# Side-chain swaps in a nanobody against a MarR-type protein

The target is an HTH marR-type domain-containing protein from Gammaproteobacteria.

Target sequence: MKPSRSATGIILLQAKLAARMSRKISNHLSLHGVSLTEYLALHYIASAGQPEISRILLAENLEMSASGVTRLLAPMEKNNLVERTRNPRDARQSQVRLTGPGKQVYQEASVSFQDTANDMIGELPEETASALHAWFKQMLR

Starting nanobody, numbered sequentially along the chain: QVQLQESGGGLVQAGGSLRLSCAVSGIILSDFNFYWYRQAPGKQRELVAIIFSDGDIGYADSAKGRFTISRDNTKNTVYLQMDNLKPEDTAVYYCNARKGDDNYWGQGTQVTVSS

Modelled complex:
Amino acid sequence: MKPSRSATGIILLQAKLAARMSRKISNHLSLHGVSLTEYLALHYIASAGQPEISRILLAENLEMSASGVTRLLAPMEKNNLVERTRNPRDARQSQVRLTGPGKQVYQEASVSFQDTANDMIGELPEETASALHAWFKQMLR
Amino acid sequence: QVQLQESGGGLVQAGGSLRLSCAVSGIILSDFNFYWYRQAPGKQRELVAIIFSDGDIGYADSAKGRFTISRDNTKNTVYLQMDNLKPEDTAVYYCNARKGDDNYWGQGTQVTVSS
């Protein structure tokens, strides 16, 4: 039985697609020693528009709890991909930045991410690509 | 509105040089990471170079030592200087800007390197 186009059916399909995409991307990212979630953390830290990002903002970008981000960052810090910096004006607020090795891993992993995305998505008709982009932006508001 | 427009491509002999420009409007250049990608016919798009918002730079192995990415915030332009060009550098070159979930692409500029 095919999933319906109802709200329920769309969400069920999206959940299955997300799991499939996560599995395939993580397999290719393993060459670089990072999970998909770790790669996304590298991406949001690297592309914050400033040298460092607060843990709170990173949690928002990753759709994770603050404690979830702390658990994610611990092994990344141990592997010298990220480092915390203390806010000199507020010692309770930590900032996160990529290390030099973290930037290198991000650059290399981005190639694998792009290649995998191209392989999974392939060529989409422009109308379909535009509709998906609009729908995702609306849902993420 | 955001626009990225590449220019500077063309036909060049092997061993020659080209400088690509990506003229940017609608965003603050220093807030974004900028990427140069290229795509040869029948091949997947590949990363060539990145300049991070903080000014750090990275290169793909194929570009190291021959290509230089730079940016001029006063001209709102990102550059790719390509030296010692080889026929395998023949591709459409794309400028890409990213900040968080924002992701903007240019239309591309053709580079053709003849022997």
């Amino acid at each position: 039985m095919k999933p319906s186009r109802s709200a329920t059916g769309i969400i069920l399909l999206q959940a299955k697609l997300a799991a499939r995409m996560s599995r395939k991307i993580s397999n290719h990212l393993s060459l670089h020693g990072v999970s998909l979630t770790e790669y996304l953390a590298l991406h949001y830290i690297a592309s914050a528009g400033q040298p460092e990002i607060s843990r709170i903002l990173l949690a928002e970008n990753l759709e994770m709890s603050a404690s979830g981000v702390t658990r994610l960052l611990a092994p990344m810090e141990k592997n010298n991909l990220v480092e915390r910096t203390r806010n000199p004006r507020d010692a309770r607020q930590s900032q996160v930045r990529l290390t030099g090795p973290g930037k290198q891993v991000y650059q290399e992993a981005s190639v694998s991410f792009q290649d995998t995305a191209n392989d999974m998505i392939g060529e989409l008709p422009e109308e379909t690509a535009s509709a998906l982009h609009a729908w995702f932006k609306q849902m993420l508001r | 509105q955001v626009q990225l427009q590449e220019s500077g491509g063309g036909l060049v002999q092997a061993g020659g040089s080209l400088r690509l420009s990506c003229a940017v409007s609608g965003i603050i250049l220093s807030d974004f990471n900028f990427y140069w990608y290229r795509q040869a016919p029948g091949k997947q798009r590949e990363l060539v170079a990145i300049i991070f918002s903080d000014g750090d730079i990275g290169y793909a192995d194929s570009a190291k030592g021959r290509f230089t990415i730079s940016r001029d915030n006063t001209k709102n332009t990102v550059y790719l200087q390509m030296d010692n060009l080889k026929p395998e550098d023949t591709a459409v070159y794309y400028c890409n800007a990213r900040k968080g979930d924002d992701n903007y692409w240019g239309q591309g500029t053709q580079v053709t390197v003849s022997s």

All structures here are computed, and each change in binding reflects a model's judgement of the variant's interface rather than a measurement.

## The CDR loops around target A46 to P51 and K103

Problem: Should we expect two nanobody swaps, S to F at position 53 and G to L at position 100, to change binding?

Solution: No, predicted binding stays about the same. In CDR2, F53 rests against target G49, Q50 and P51, a loop that serine only grazes. In CDR3, L100 keeps glycine's backbone hydrogen bonds and adds packing against target Y44 and A48. Binder F52 loses target A46, perhaps offsetting these gains. The starting sequence remains the template, the best design so far.

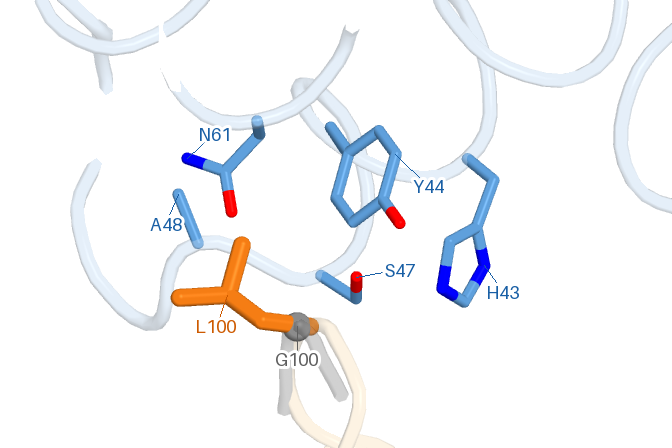
G to L at position 100 near target H43, Y44 and A48, with the old side chain gray, the new one orange and target residues blue. Throughout, dashed lines are the polar contacts of just the one model drawn; the description keeps to bonds found in a majority of the models.

Problem: Can a design with D to Y at position 31 and K to A at position 99 out-bind the template?

Solution: No, it is predicted to fall far short. In the template, CDR1's D31 brushes target G49, while CDR3's K99 lies against target A48. Alanine may sacrifice that packing, but the model cannot place this variant reliably.

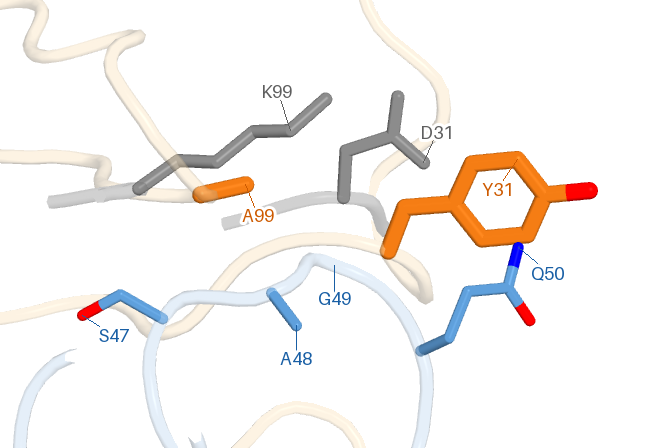
K to A at position 99 and D to Y at position 31, beside target S47 to Q50.

Problem: Would F to I at position 52 and S to R at position 53 improve our hit?

Solution: No, the prediction is a large setback, with no trustworthy docking. The template's F52 ring sits against target A46, K103 and Y106. Isoleucine may fill that space poorly, though the long, charged R53 could also be responsible.

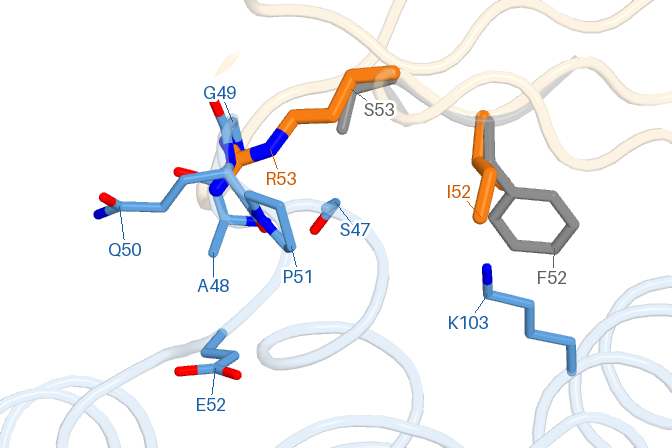
F to I at position 52 and S to R at position 53, overlaid on the template's pose near target G49, Q50 and K103.

Problem: Does pairing D to F at position 31 with D to N at position 54 improve binding, or is it a liability?

Solution: It's a serious predicted liability, and no convincing complex emerges. CDR2's D54 forms a salt bridge with target K103, which neutral asparagine cannot reproduce. A bulky ring at 31 may contribute too.

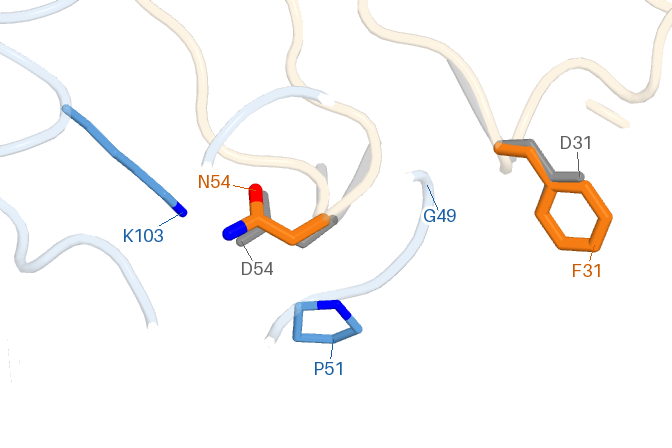
D to N at position 54 and D to F at position 31, overlaid on the template's pose near target G49, P51 and K103.

Problem: Do F to Y at position 32 and I to T at position 57 leave binding intact?

Solution: Yes, modelled binding is essentially untouched. Neither position makes consistent contact with the target before or after, which probably explains the tolerance. The template stays.

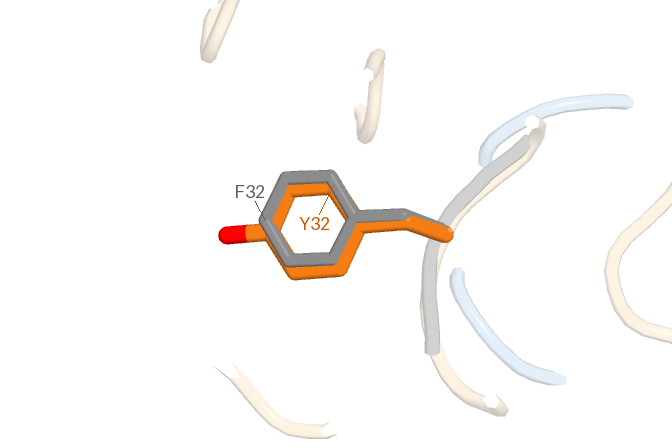
F to Y at position 32, with no target residue near enough to draw.

Problem: How should L to F at position 29 and D to K at position 56 affect complex formation?

Solution: It is predicted to be strongly disfavoured. Binder L29 has no stable partner, but D56 packs against target K103 and forms a salt bridge with it. Lysine would put like charges together, a plausible cause, although the variant's placement is uncertain.

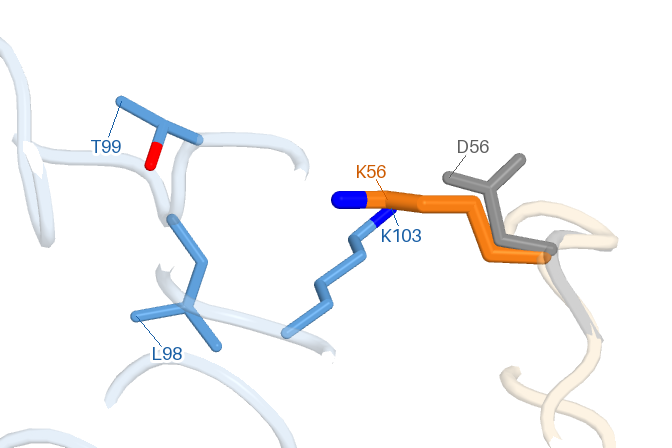
D to K at position 56, overlaid on the template's pose near target L98, T99 and K103.

## CDR1 and the acidic side of CDR2

Problem: Should we expect D to S at position 31 and N to V at position 33 to leave binding intact, or change it?

Solution: Change it, much for the better, according to the prediction. S31 grazes target G49 just as aspartate does. Position 33 trades a hydrogen bond to target A46's backbone for packing against target S47. A small hydrophobic group may fit better here, or shedding the charge at 31 may help. Both swaps enter the template.

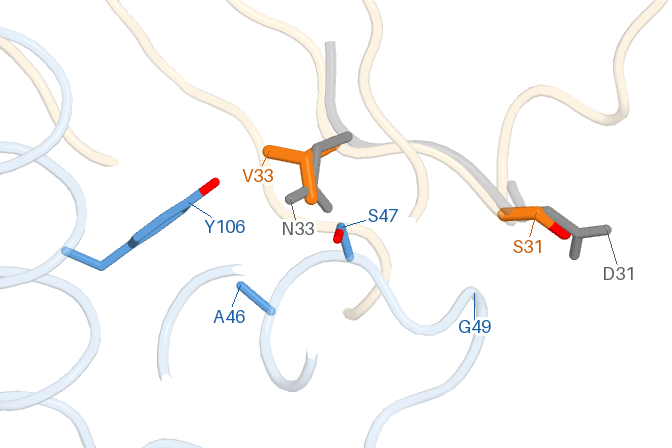
N to V at position 33 and D to S at position 31, near target A46, S47 and G49.

Problem: Can S to P at position 31 with D to S at position 54 out-bind this new template?

Solution: No, it falls far short in the model, without a dependable binding mode. Serine cannot supply D54's charge pairing with target K103, and proline may distort CDR1.

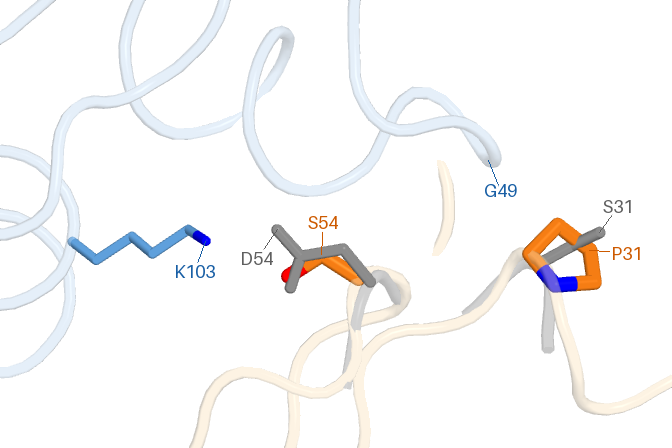
D to S at position 54 and S to P at position 31, overlaid on the template's pose near target G49 and K103.

Problem: Would S to I at position 31 and D to K at position 56 improve our hit?

Solution: No, it's a large computed setback, and the docking is unresolved. S31 has little contact to lose, whereas D56 pairs with target K103. Seeing K56 fare badly beside a different swap strengthens the case for charge repulsion.

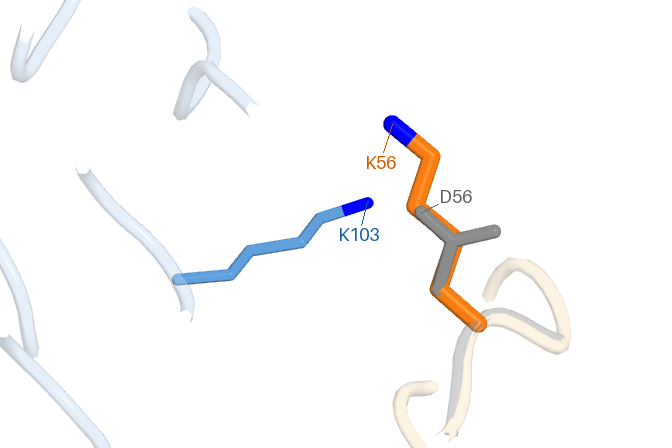
D to K at position 56, overlaid on the template's pose beside target K103.

## Along the target's helices

Problem: Does Y to F at position 35 with G to Y at position 58 improve binding, or is it a liability?

Solution: Neither; it's predicted to be neutral, so the template stays. F35 replaces a hydrogen bond to target Y106 with packing. Y58 reaches further than glycine, meeting target K103 and Q104 and hydrogen-bonding to the backbone of the target's G100. Binder S31 settles against target G49, but binder Y59 loses its backbone bond to target Q107, so gains and losses may cancel.

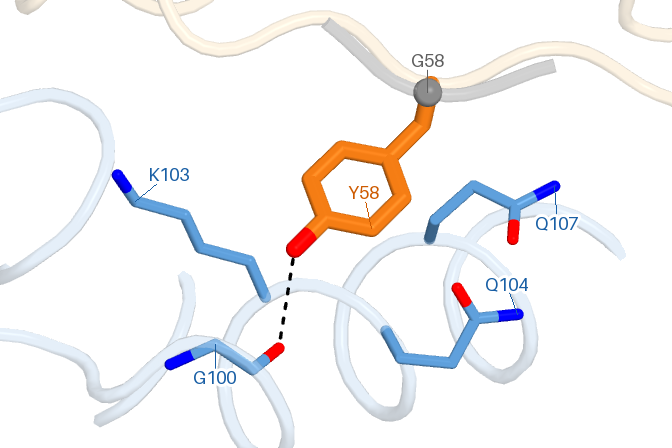
G to Y at position 58, near target G100, K103, Q104 and Q107.

Problem: Do Y to N at position 35 and K to T at position 99 leave binding intact?

Solution: No, they impair predicted binding. The shorter N35 loses target Y106, while T99 exchanges packing against target G49 for a hydrogen bond to target S47's backbone. New contacts, from binder V33 to target A46 and binder R98 to target S110, apparently do not compensate.

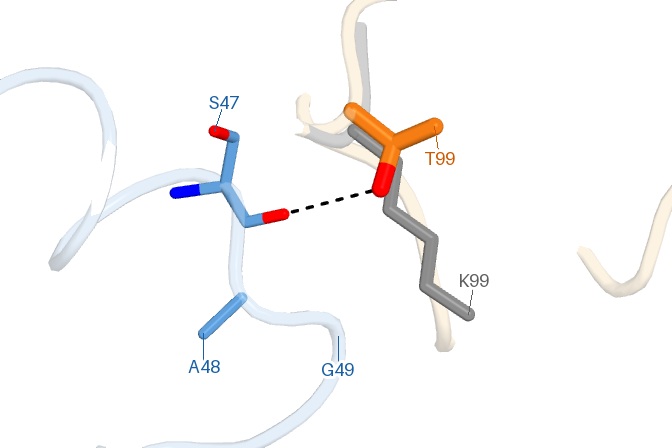
K to T at position 99, beside target S47, A48 and G49.

Problem: How should I to Q at position 50 and R to M at position 98 affect complex formation?

Solution: It is predicted to be about unaffected, and neither swap is kept. Binder Q50 lies against target Q107 as isoleucine does. M98 retains arginine's packing with target H43 but drops its hydrogen bond to target Q114, suggesting that bond is dispensable.

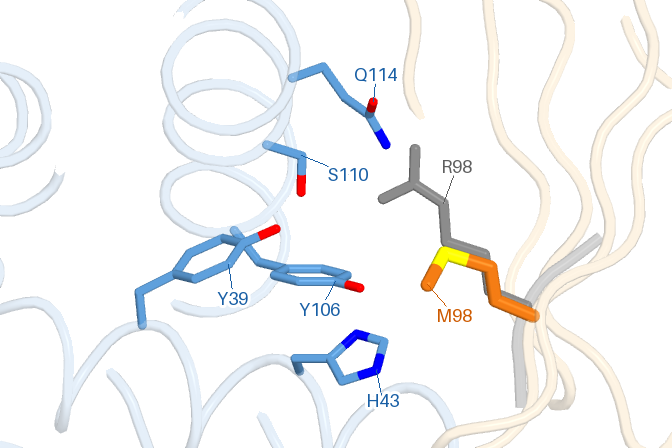
R to M at position 98, near target H43, S110 and Q114.

Problem: Should we expect D to E at position 54 and G to H at position 100 to change binding?

Solution: Yes, much for the worse in the model. E54 keeps the salt bridge to target K103. Of glycine's hydrogen bonds to target H43 and S47, H100 retains only the backbone-to-backbone link with S47, and binder D102 loses its salt bridge to target K137. A disturbed CDR3 seems likely, though the longer E54 may share the blame.

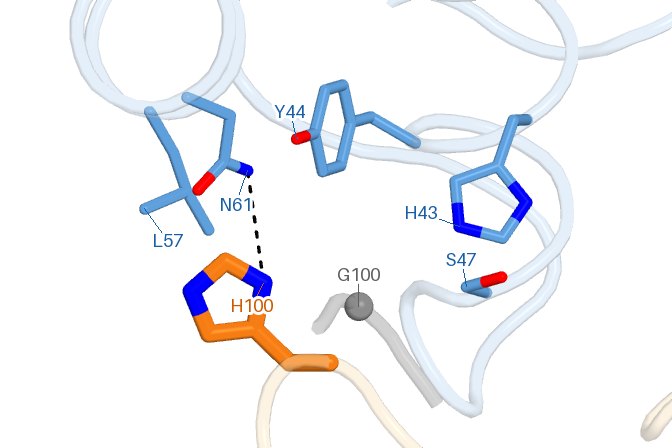
G to H at position 100, near target H43, Y44 and S47.

## CDR2 and CDR3 at the target's G49 loop

Problem: Can D to K at position 56 with K to L at position 99 out-bind the template?

Solution: No, it is expected to fall far short. K56 again reverses a charge facing target K103. With no reliable arrangement to inspect, we cannot tell whether leucine preserves K99's contact with target G49.

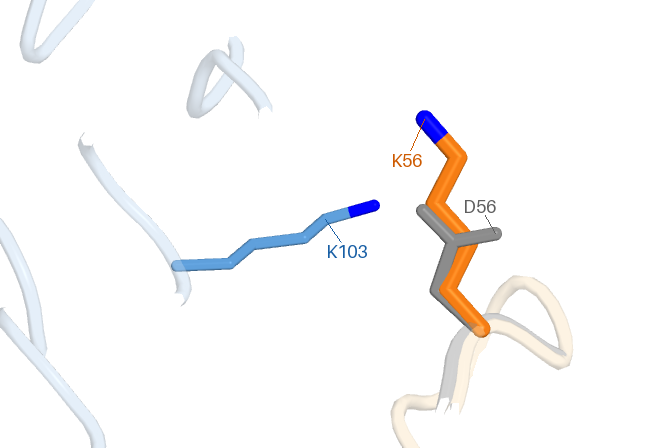
D to K at position 56, overlaid on the template's pose next to target K103.

Problem: Would S to N at position 53 and R to M at position 98 improve our hit?

Solution: Yes, it's a predicted improvement. Where serine makes only glancing contact, N53 nestles against target G49 and Q50 and hydrogen-bonds to their backbone. M98 again keeps target H43 and loses target Q114. Since M98 also appears in a neutral design, N53's closer fit is the likelier contributor. Both swaps join the template.

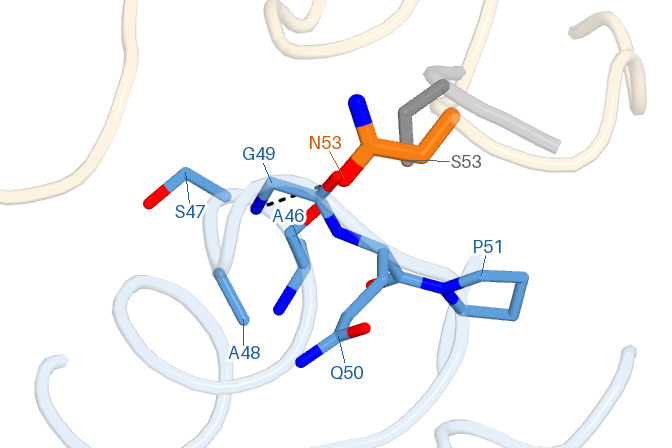
S to N at position 53, beside target A46 to P51.

Problem: Does N to S at position 53 with D to P at position 101 improve binding, or is it a liability?

Solution: It's a modelled liability. S53 touches target G49 without asparagine's hydrogen bonds, and P101 only skims target Y44, where aspartate both packs and hydrogen-bonds. Binder V33 gains target A46, but binder Q44 and K99 lose target D119 and G49, respectively. Either swap could be responsible.

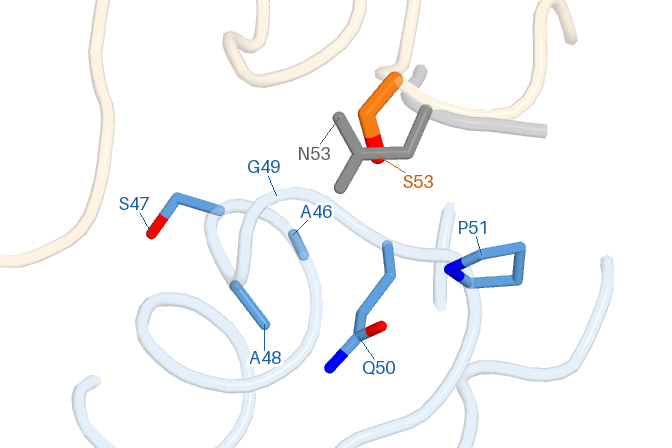
N to S at position 53, beside target A46 to P51.

Problem: Do Y to F at position 59 and K to D at position 99 leave binding intact?

Solution: No, predicted binding suffers badly. F59 keeps the backbone bond to target Q107, so suspicion falls on the short, acidic D99, which leaves target G49 and hardly reaches target S47. Binder N53 also loses its hold on G49, while binder D54 gains a salt bridge to target R97.

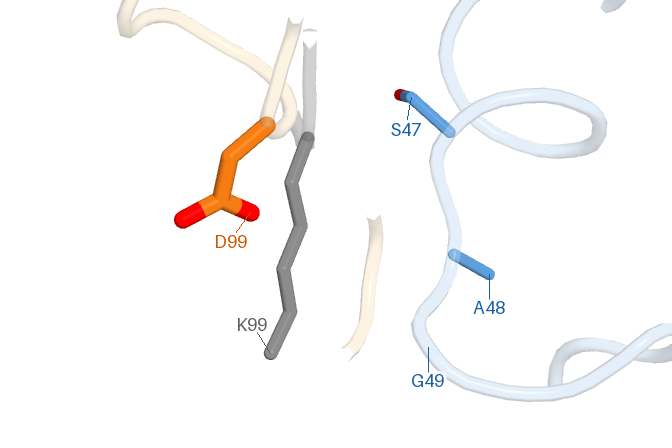
K to D at position 99, beside target S47, A48 and G49.

Problem: How should N to T at position 53 and M to L at position 98 affect complex formation?

Solution: It is predicted to stay about the same, so the template stands. L98 meets target H43 as methionine does. T53 packs against target Q50 without asparagine's hydrogen bonds, suggesting those bonds are not essential.

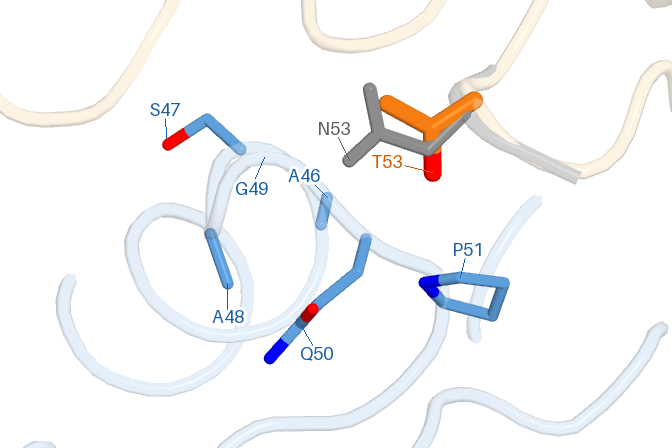
N to T at position 53, beside target A46 to P51.

## The whole interface

The best design carries D to S at position 31, N to V at position 33, S to N at position 53 and R to M at position 98. Its predicted binding is far better than the starting nanobody's, and its interface is modelled with confidence.

Final sequence: QVQLQESGGGLVQAGGSLRLSCAVSGIILSSFVFYWYRQAPGKQRELVAIIFNDGDIGYADSAKGRFTISRDNTKNTVYLQMDNLKPEDTAVYYCNAMKGDDNYWGQGTQVTVSS

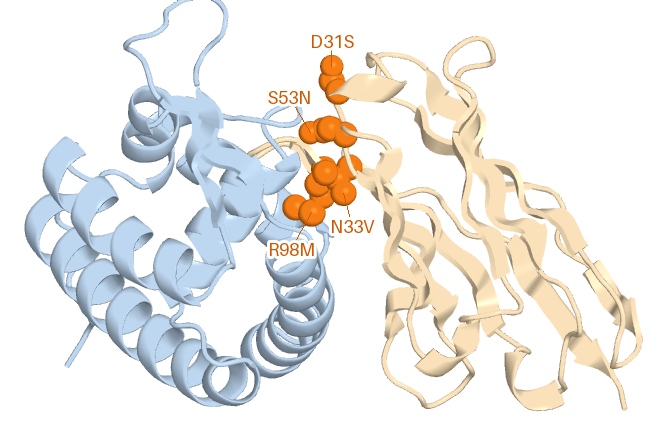
The final complex, with the target pale blue, the binder pale orange and side chains that differ from the start as orange spheres.

What does this target want? Every swap comes paired with another, so preferences at single positions are inferences. The predictions favour acidic binder residues D54 and D56 around target K103, with aromatic F52 against target A46, K103 and Y106. They also favour small S31 alongside V33, an aromatic ring at 35 facing target Y106, and asparagine or threonine at 53 against target Q50.

In CDR3, arginine, methionine or leucine at 98 can each cover target H43. The predictions favour lysine at 99 beside target G49, a residue at 100 that preserves the backbone bonds to target H43 and S47, as glycine and leucine do, and aspartate at 101 for target Y44. Binder framework residues Y37, Q44 and L47 add contacts but go untested.

The predictions argue most consistently against removing or reversing the negative charges at 54 and 56. They also counsel caution over losing the rings at 35 and 52, replacing K99, or introducing histidine at 100, proline at 101, or a bulky or rigid residue at 31.